# Mutating a nanobody against Thermotoga Csm2

A tyrosine on a helix of Csm2, a CRISPR system Cms protein from Thermotoga, meets several residues of the starting nanobody at once. Around it lie a hydrophobic patch and two positively charged side chains. All structures and binding effects described here are computed, reflecting how a structure prediction model rates the interface, and none is measured.

Target sequence: MEKENISLKKDVKELVREAERLSQELKKLKLNTTQLRKFHGYLTKIWSKYIYRKNEYSDHPEVFRKEILDDIHFMKIFLAYQVGRGQSGVEKLKETLEPLIDEIENGKDFEKFKKFYDAIVAYHKFYLSKENSEEDK

Starting nanobody: EVQLVESGGGVVQPGGSLRLSCAASGSISDRFLRAWYRQAPGKQRELVALIDEDGNTKSADSVKGRFTISRVNAKDTVYLQMNSLRPEDTALYYCYMLEDTPDGFYIYWGQGTLVTVSS

Modelled complex:
């Protein structure tokens, strides 16, 4: 069965493969590397807060929602803002990330989302390096 | 460092109007987004309206046609004009700013101003 949508319900191995595919597509769409890193920086700040108090968030879902989950959902505003500014490739990133953000209900889901985004960043850097090397051929 | 201060909340009858203001202090980049969020008791915080540095706006469907976000041509003050208010608009209203800077995105929140719509 062909996959139509990425989901946090997939195992991490499959999410990483999806991240690689997305990164190749984002490269074709000329996504600005600085934009990807800025989204990643924001997410990393939330991640640091989450990890620092992970056990408390696991024990208290309402605290997780108020202090972590709401902040994750604000990425939707960043994505919409950059789409409105006409930033290349951000529409595809928005289409992929928003359903995943909506799937996040707890820390385990957030951990999978973070791994997915980290993989996108890593593969994006990799394919930009390969593009530059292949231009020398 | 940016600080946001809301004002203009209060008690109003259904069908009435209020104008919220949000003043920003500090140095603001040329690329930013200002917005209003609200949180009713027992509900999640939700976007109400946003405006970017170029004056482009968007509003939530629940308030479209009734609420208007605006600003003067300075970086410091954003308004939310709320007309035809309904009891379900009762909430704590928060001012929000996103700064898009060369070294990252930064978010700022105000403390909130309470709007109560009741007879």
């Amino acid at each position: 069965m062909e996959k139509e949508n990425i989901s946090l319900k997939k195992d991490v191995k499959e999410l990483v493969r999806e991240a690689e595919r997305l990164s190749q597509e984002l490269k074709k769409l000329k996504l600005n590397t600085t934009q990807l890193r800025k989204f990643h920086g924001y997410l990393t700040k939330i991640w640091s807060k989450y990890i620092y108090r992970k056990n408390e968030y696991s024990d208290h879902p309402e605290v997780f929602r108020k202090e972590i989950l709401d902040d994750i959902h604000f990425m939707k505003i960043f994505l919409a803002y950059q789409v409105g500014r006409g930033q290349s490739g951000v529409e595809k990133l928005k289409e992929t990330l928003e359903p995943l953000i909506d799937e996040i209900e707890n820390g385990k889901d957030f951990e999978k989302f973070k791994k997915f985004y980290d993989a996108i960043v890593a593969y994006h850097k990799f394919y930009l390096s390969k593009e530059n090397s292949e231009e020398d051929k | 460092e940016v600080q946001l201060v809301e004002s203009g909340g209060g008690v109003v009858q259904p069908g009435g109007s209020l104008r919220l203001s949000c003043a920003a202090s500090g140095s603001i980049s040329d690329r930013f987004l200002r917005a209003w969020y609200r949180q009713a008791p027992g509900k999640q915080r939700e976007l109400v309206a946003l405006i970017d540095e170029d004056g482009n706006t968007k509003s939530a469907d629940s308030v479209k046609g009734r609420f208007t976000i605006s600003r003067v041509n300075a970086k410091d003050t954003v308004y939310l004009q709320m007309n035809s208010l309904r009891p379900e608009d009762t909430a704590l209203y928060y001012c929000y700013m996103l700064e898009d800077t060369p070294d990252g995105f930064y978010i700022y929140w105000g403390q909130g101003t309470l709007v109560t719509v009741s007879s």

Numbering is sequential along each chain and follows no antibody scheme. The central target residue is Y81, the patch comprises F39, Y42, F74, I77 and F78, and the charges are K38 and R85. Every mutation is in the nanobody, and each variant is compared with the parent sequence, the best design up to that point.

## 1. Y96->E + L98->I + D100->S + F105->Y

These CDR3 mutations are predicted to diminish binding, and the variant has no reliable docked position. Serine cannot keep the salt bridges from D100 to target K38 and R85, while E96 brings a charge near target I77 and F78. Either could contribute.

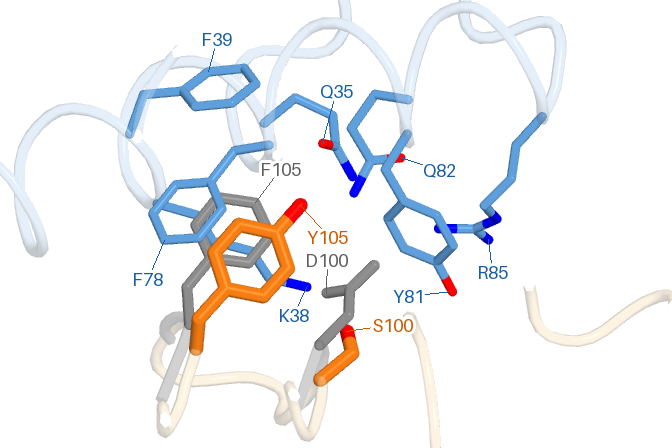
F105->Y and D100->S are overlaid on the parent's pose near target K38, F78 and R85, with old side chains gray, new ones orange and target residues blue. Throughout, dashed lines are the polar contacts of just the one model drawn; the text goes by what most predictions agree on, which may be fewer bonds.

## 2. F32->V + L33->M + L50->V + T101->E

Predicted affinity decreases, and the pose becomes uncertain. In the parent, F32 and T101 hydrogen-bond through their backbones to target Y81 and K38, L33 rests against target I77 and Y81, and L50 grazes I77. The new side chains may disturb this fit, but no single cause stands out.

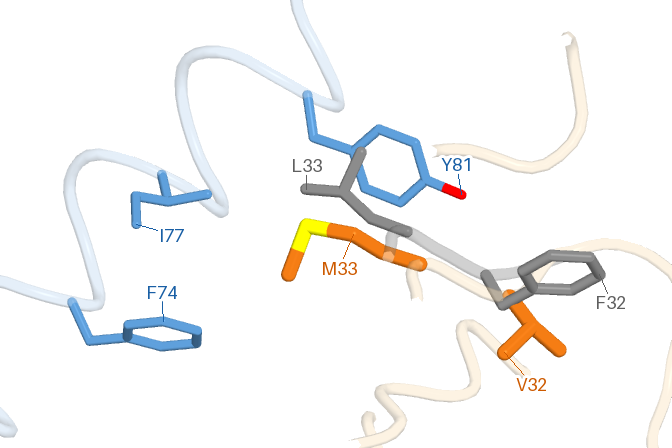
L33->M and F32->V appear with target F74, I77 and Y81.

## 3. L33->I + Y96->W + D100->P + Y106->N

The variant scores far below the parent sequence and cannot be placed reliably. Proline removes the D100 carboxylate, which pairs with target K38 and R85, and constrains the CDR3 backbone. The accompanying mutations leave its share of the loss unknown.

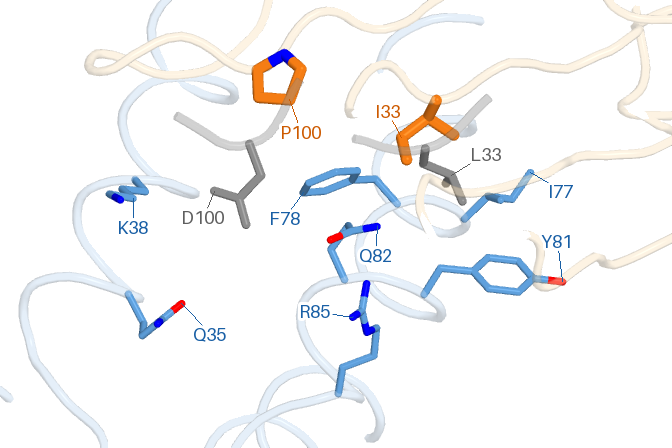
D100->P and L33->I are shown with target K38, I77, Y81 and R85.

## 4. R31->K + L33->W

This CDR1 pair is predicted to diminish binding sharply, leaving no trustworthy pose. Lysine retains the positive charge beside target R85, while tryptophan may be too bulky for the space L33 fills against target I77 and Y81.

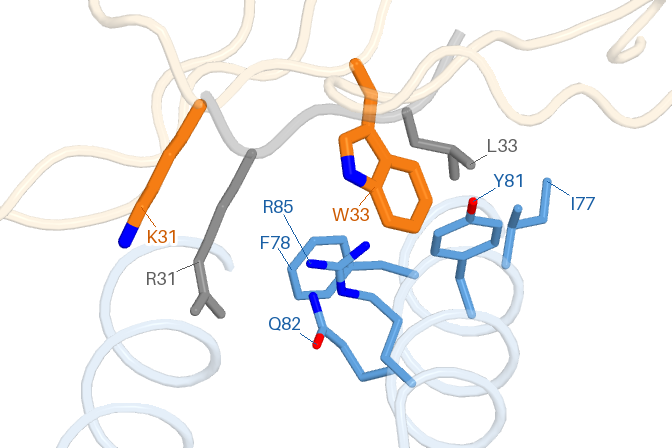
L33->W and R31->K sit beside target I77, Y81 and R85.

## 5. Y96->N + L98->Y + D100->G + T101->N

Predicted affinity falls steeply, and docking is again uncertain. Glycine gives up the acidic side chain at position 100, and Y98 adds a hydroxyl where leucine lies against target F78 and Y81. Both are plausible costs, though neither is tested alone.

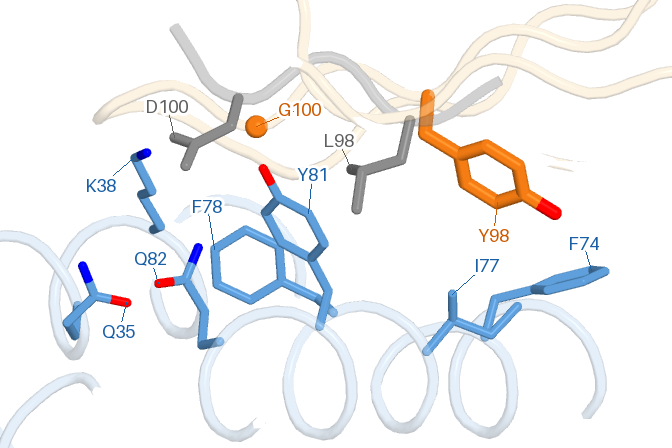
D100->G and L98->Y are drawn near target K38, F78, Y81 and Q82.

## 6. F32->L + L98->F + D100->P + G104->R

The combination scores well below the parent sequence, without a dependable pose. The D100 salt bridges are forfeited, and R104 adds a positive charge where glycine skims target K38. An electrostatic mismatch could mask any effect of the two hydrophobic mutations.

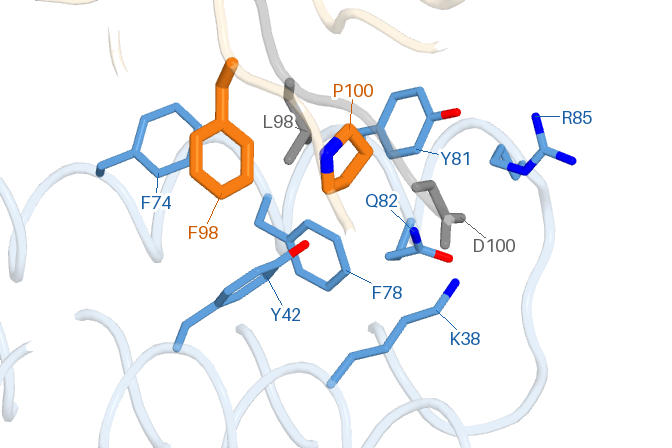
D100->P and L98->F appear with target K38, F78, Y81 and R85.

## 7. D52->T + D54->Y

Predicted affinity is essentially unchanged by these CDR2 mutations. T52 settles against target Y81, which the aspartate only brushes. Y54 just reaches target R85 from a position with no steady contact before. These modest additions do not displace the parent sequence.

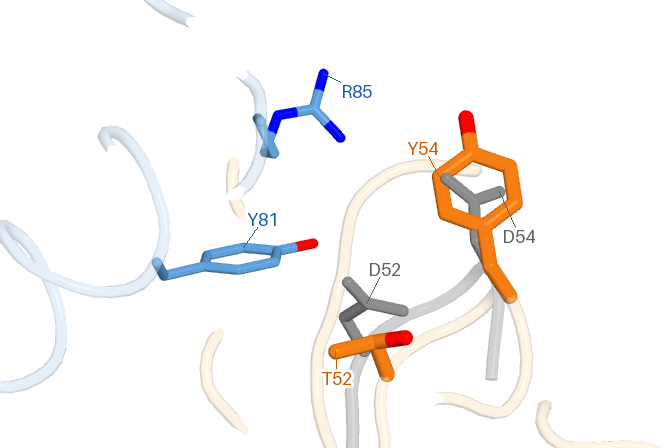
D52->T and D54->Y are shown beside target Y81 and R85.

## 8. F105->S

This single CDR3 mutation is predicted to diminish binding, and the pose loses definition. The F105 ring lies against target K38, F39 and F78. A small polar serine probably leaves that largely nonpolar surface uncovered.

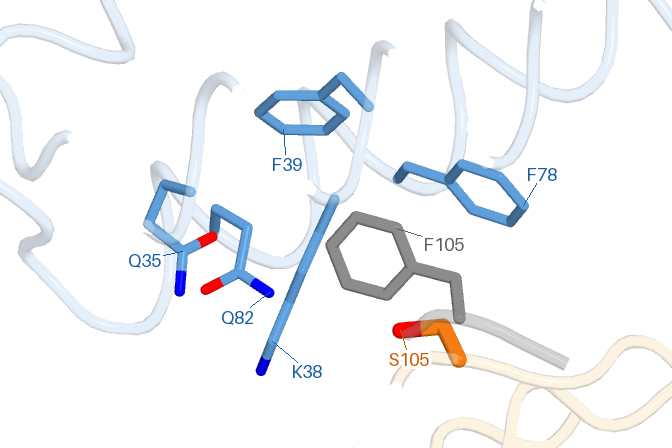
F105->S is superimposed on the parent's pose near target K38, F39 and F78.

## 9. D52->T + I107->M

Predicted affinity increases greatly, and the variant becomes the parent sequence. T52 again lies against target Y81. In CDR3, M107 keeps the isoleucine's contacts with target Y42 and F78 and extends to F74.

Methionine is long and flexible, well suited to fitting among aromatic rings. Because T52 also occurs in the neutral variant 7, M107 is the likelier source of the gain, although it is not isolated.

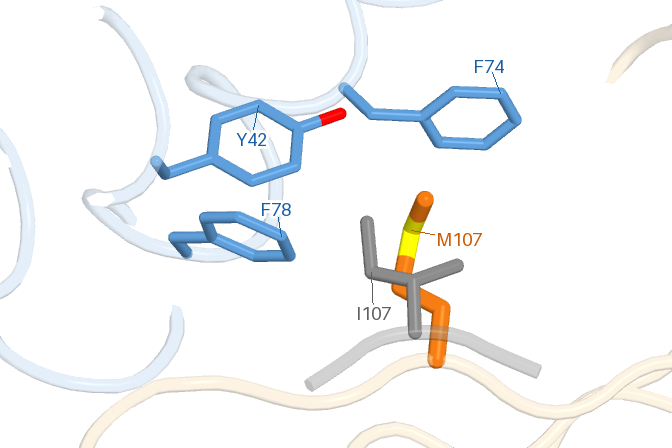
I107->M is shown among target Y42, F74 and F78.

## 10. Y96->A + F105->K

The pair scores far below the parent sequence and yields no reliable complex. Alanine removes the ring that now touches target I77. Lysine replaces the ring covering target K38, F39, F78 and Q82, and its charge may be repelled by K38.

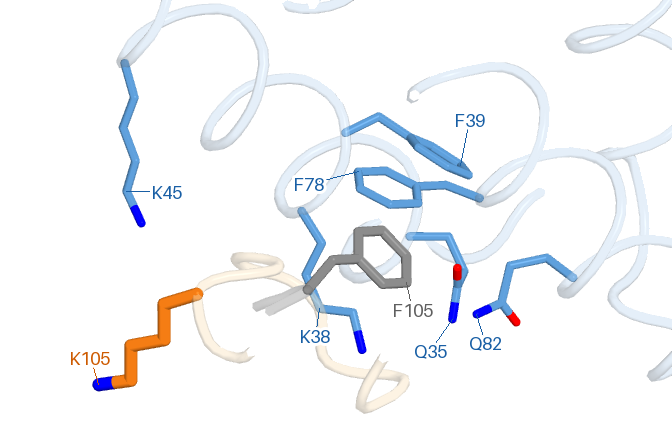
F105->K is laid onto the parent's pose beside target K38, F39 and F78.

## 11. E53->D + L98->F + T101->G + Y106->R

Together these mutations are predicted to boost binding, and all four are carried forward. D53 preserves the hydrogen bond to target Y81 and the salt bridge to target R85, and also rests against Y81. F98 presents a ring to target F78 and Y81, the same residues leucine touches. G101 retains the backbone hydrogen bond to target K38.

Elsewhere, Y96 gains contact with target F74 and F105 loses target Q82. R106 places a like charge near target K45, an apparently tolerable cost. Closer aromatic packing may explain the gain, but credit belongs to the set.

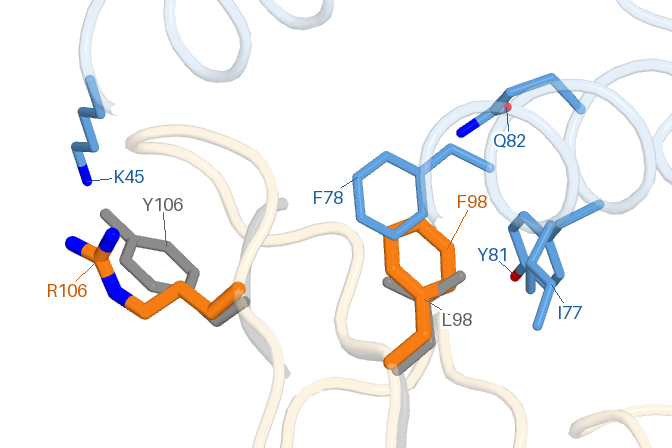
L98->F and Y106->R appear with target K45, F78 and Y81.

## 12. F105->L

Predicted affinity drops sharply, and the pose is unresolved. Leucine remains hydrophobic but lacks the flat ring that spans target K38, F39 and F78. Hydrophobicity alone therefore seems insufficient here.

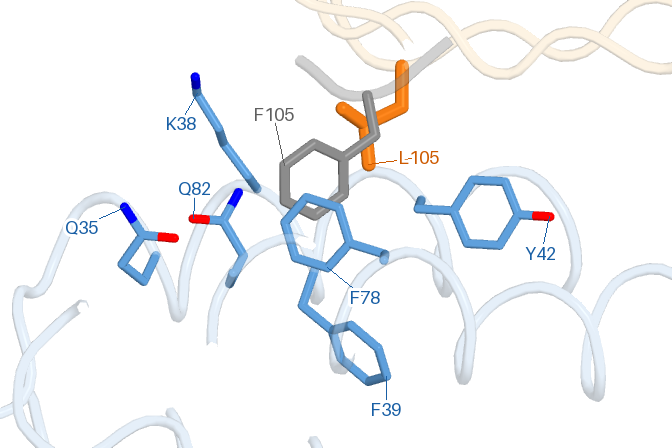
F105->L is drawn with target K38, F39 and F78.

## 13. F105->V

Valine also scores far below the parent sequence, with no credible docking. It offers even less reach toward target K38, F39 and F78. With the serine and leucine results, this suggests a need for phenylalanine's size and shape.

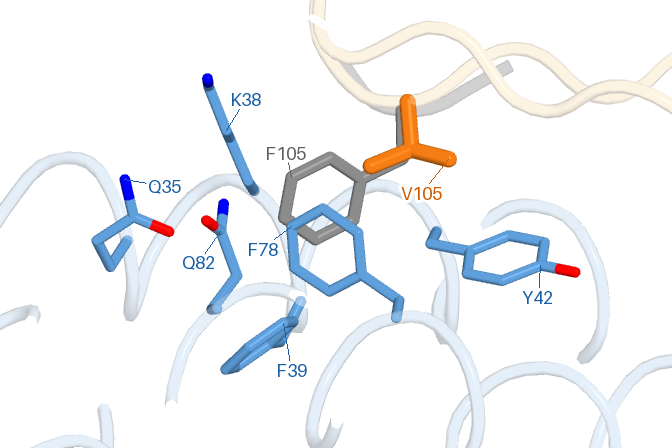
F105->V appears near target K38, F39 and F78.

## 14. R31->N + D53->E + F98->L + G101->T

The variant is predicted to diminish binding greatly. Yet N31 replaces the like-charge approach to target R85 with a hydrogen bond, and adds a backbone hydrogen bond to target Y81. The three reversions keep their partners, and D100 regains a salt bridge to R85.

Y96 does lose target F74, but the contacts do not explain so large a decline. Additional polar bonds evidently do not guarantee a better prediction.

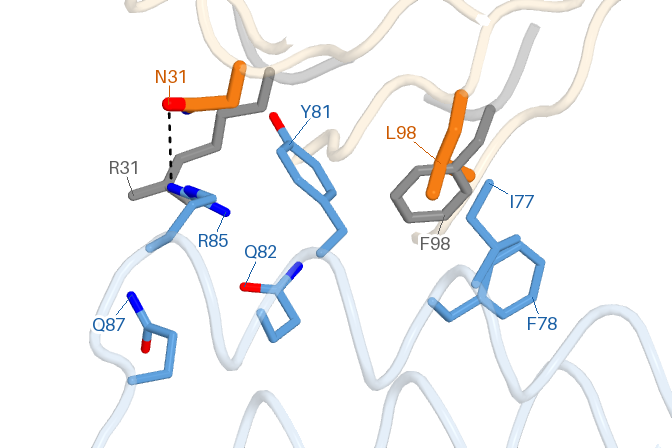
R31->N and F98->L are shown with target F78, Y81 and R85.

## 15. R31->T

Predicted affinity decreases steeply, and the nanobody has no settled position. R31 lies against target Y81 and carries its charge close to target R85. Removing that apparent repulsion does not help, perhaps because arginine's particular shape supports the fit of CDR1.

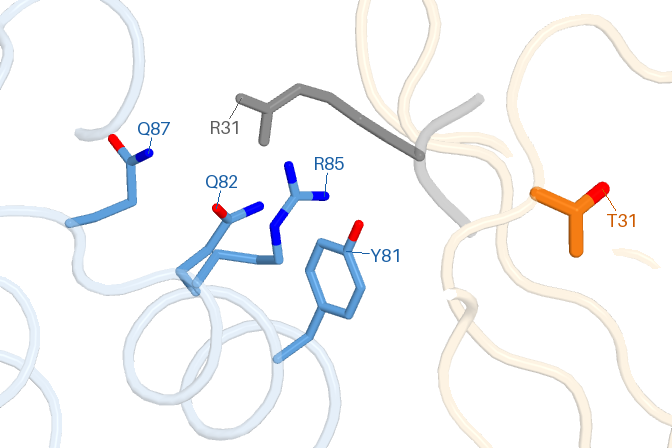
R31->T is overlaid on the parent's pose near target Y81 and R85.

## 16. F98->L + G101->L

This pair scores far below the parent sequence. L98 holds target F78 but loses Y81, while L101 keeps the backbone hydrogen bond to target K38. D100 comes against target Y81, and Y96 loses target F74.

As in variant 14, giving up F98 and G101 together coincides with a large loss. The ring, the glycine's flexibility or both may matter.

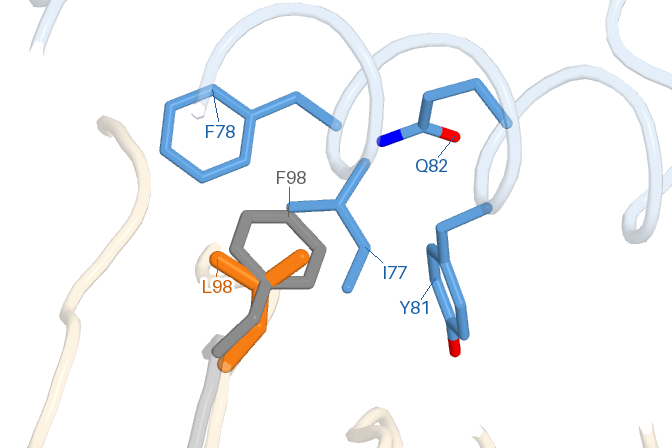
F98->L is drawn beside target F78 and Y81.

## 17. D54->Y

The mutation is predicted to boost binding and is carried forward. D54 has no steady contact, whereas Y54 hydrogen-bonds to the backbone of target Y81 and lies along target Y81, G84 and R85. Glycine's lack of a side chain plausibly leaves room for the ring.

The same tyrosine makes only a marginal contact in variant 7. Its value thus appears to depend on its surroundings, possibly including the neighboring D53.

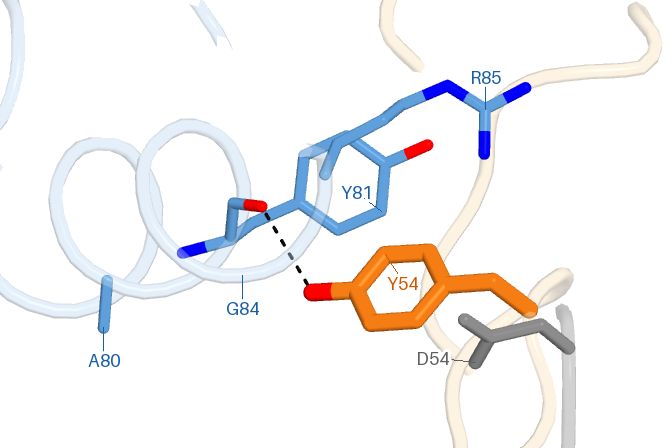
D54->Y is shown against target Y81, G84 and R85.

## 18. G104->D

The variant scores about level with the parent sequence and is not retained. D104 only skims target K38 and K45 and forms no salt bridge, while D100 gains contact with target Y81. An opposite charge nearby seems to add little without direct pairing.

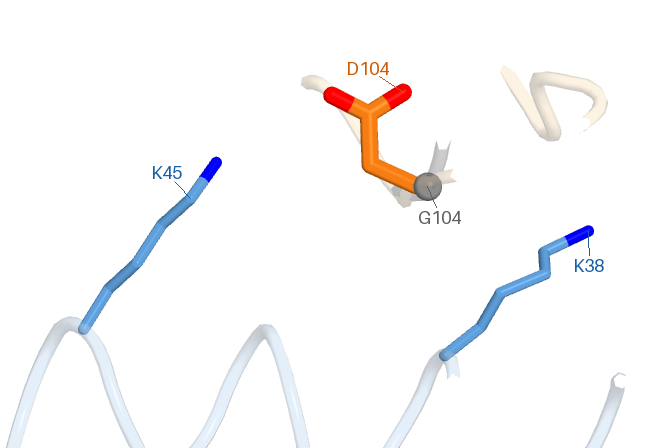
G104->D appears with target K38 and K45.

## The best design and what the predictions favor

Variant 17 is the best overall, with a confidently modelled interface and predicted binding far above the start. It carries D52->T + E53->D + D54->Y + L98->F + T101->G + Y106->R + I107->M.

Final nanobody: EVQLVESGGGVVQPGGSLRLSCAASGSISDRFLRAWYRQAPGKQRELVALITDYGNTKSADSVKGRFTISRVNAKDTVYLQMNSLRPEDTALYYCYMFEDGPDGFRMYWGQGTLVTVSS

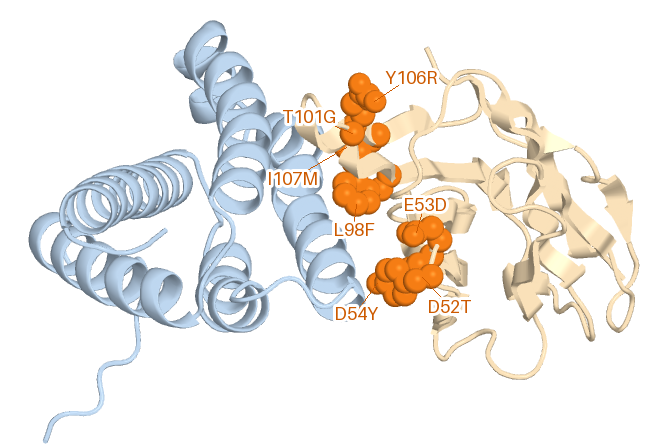
The final complex shows the target in pale blue, the nanobody in pale orange and the side chains that differ from the start as orange spheres.

The predictions favor broad nonpolar coverage of the target's aromatic patch. Nanobody F105 has the strongest evidence, followed by a flexible M107 across target Y42, F74 and F78, and F98 against target F78 and Y81, paired with G101. Nanobody Y37, Y96 and W109 add rings at target F74.

Target Y81 is best enclosed by nanobody L33, T52, D53 and Y54, with a backbone hydrogen bond from F32. Acidic side chains suit positions 53 and 100, where they pair directly with target R85 and K38, although D100 is only ever replaced alongside other mutations.

The predictions argue against smaller or nonaromatic residues at nanobody position 105, and against replacing R31 merely because its charge looks misplaced. They also suggest, less directly, avoiding a bulky residue at position 33, the loss of the acid at position 100, and giving up F98 and G101 together.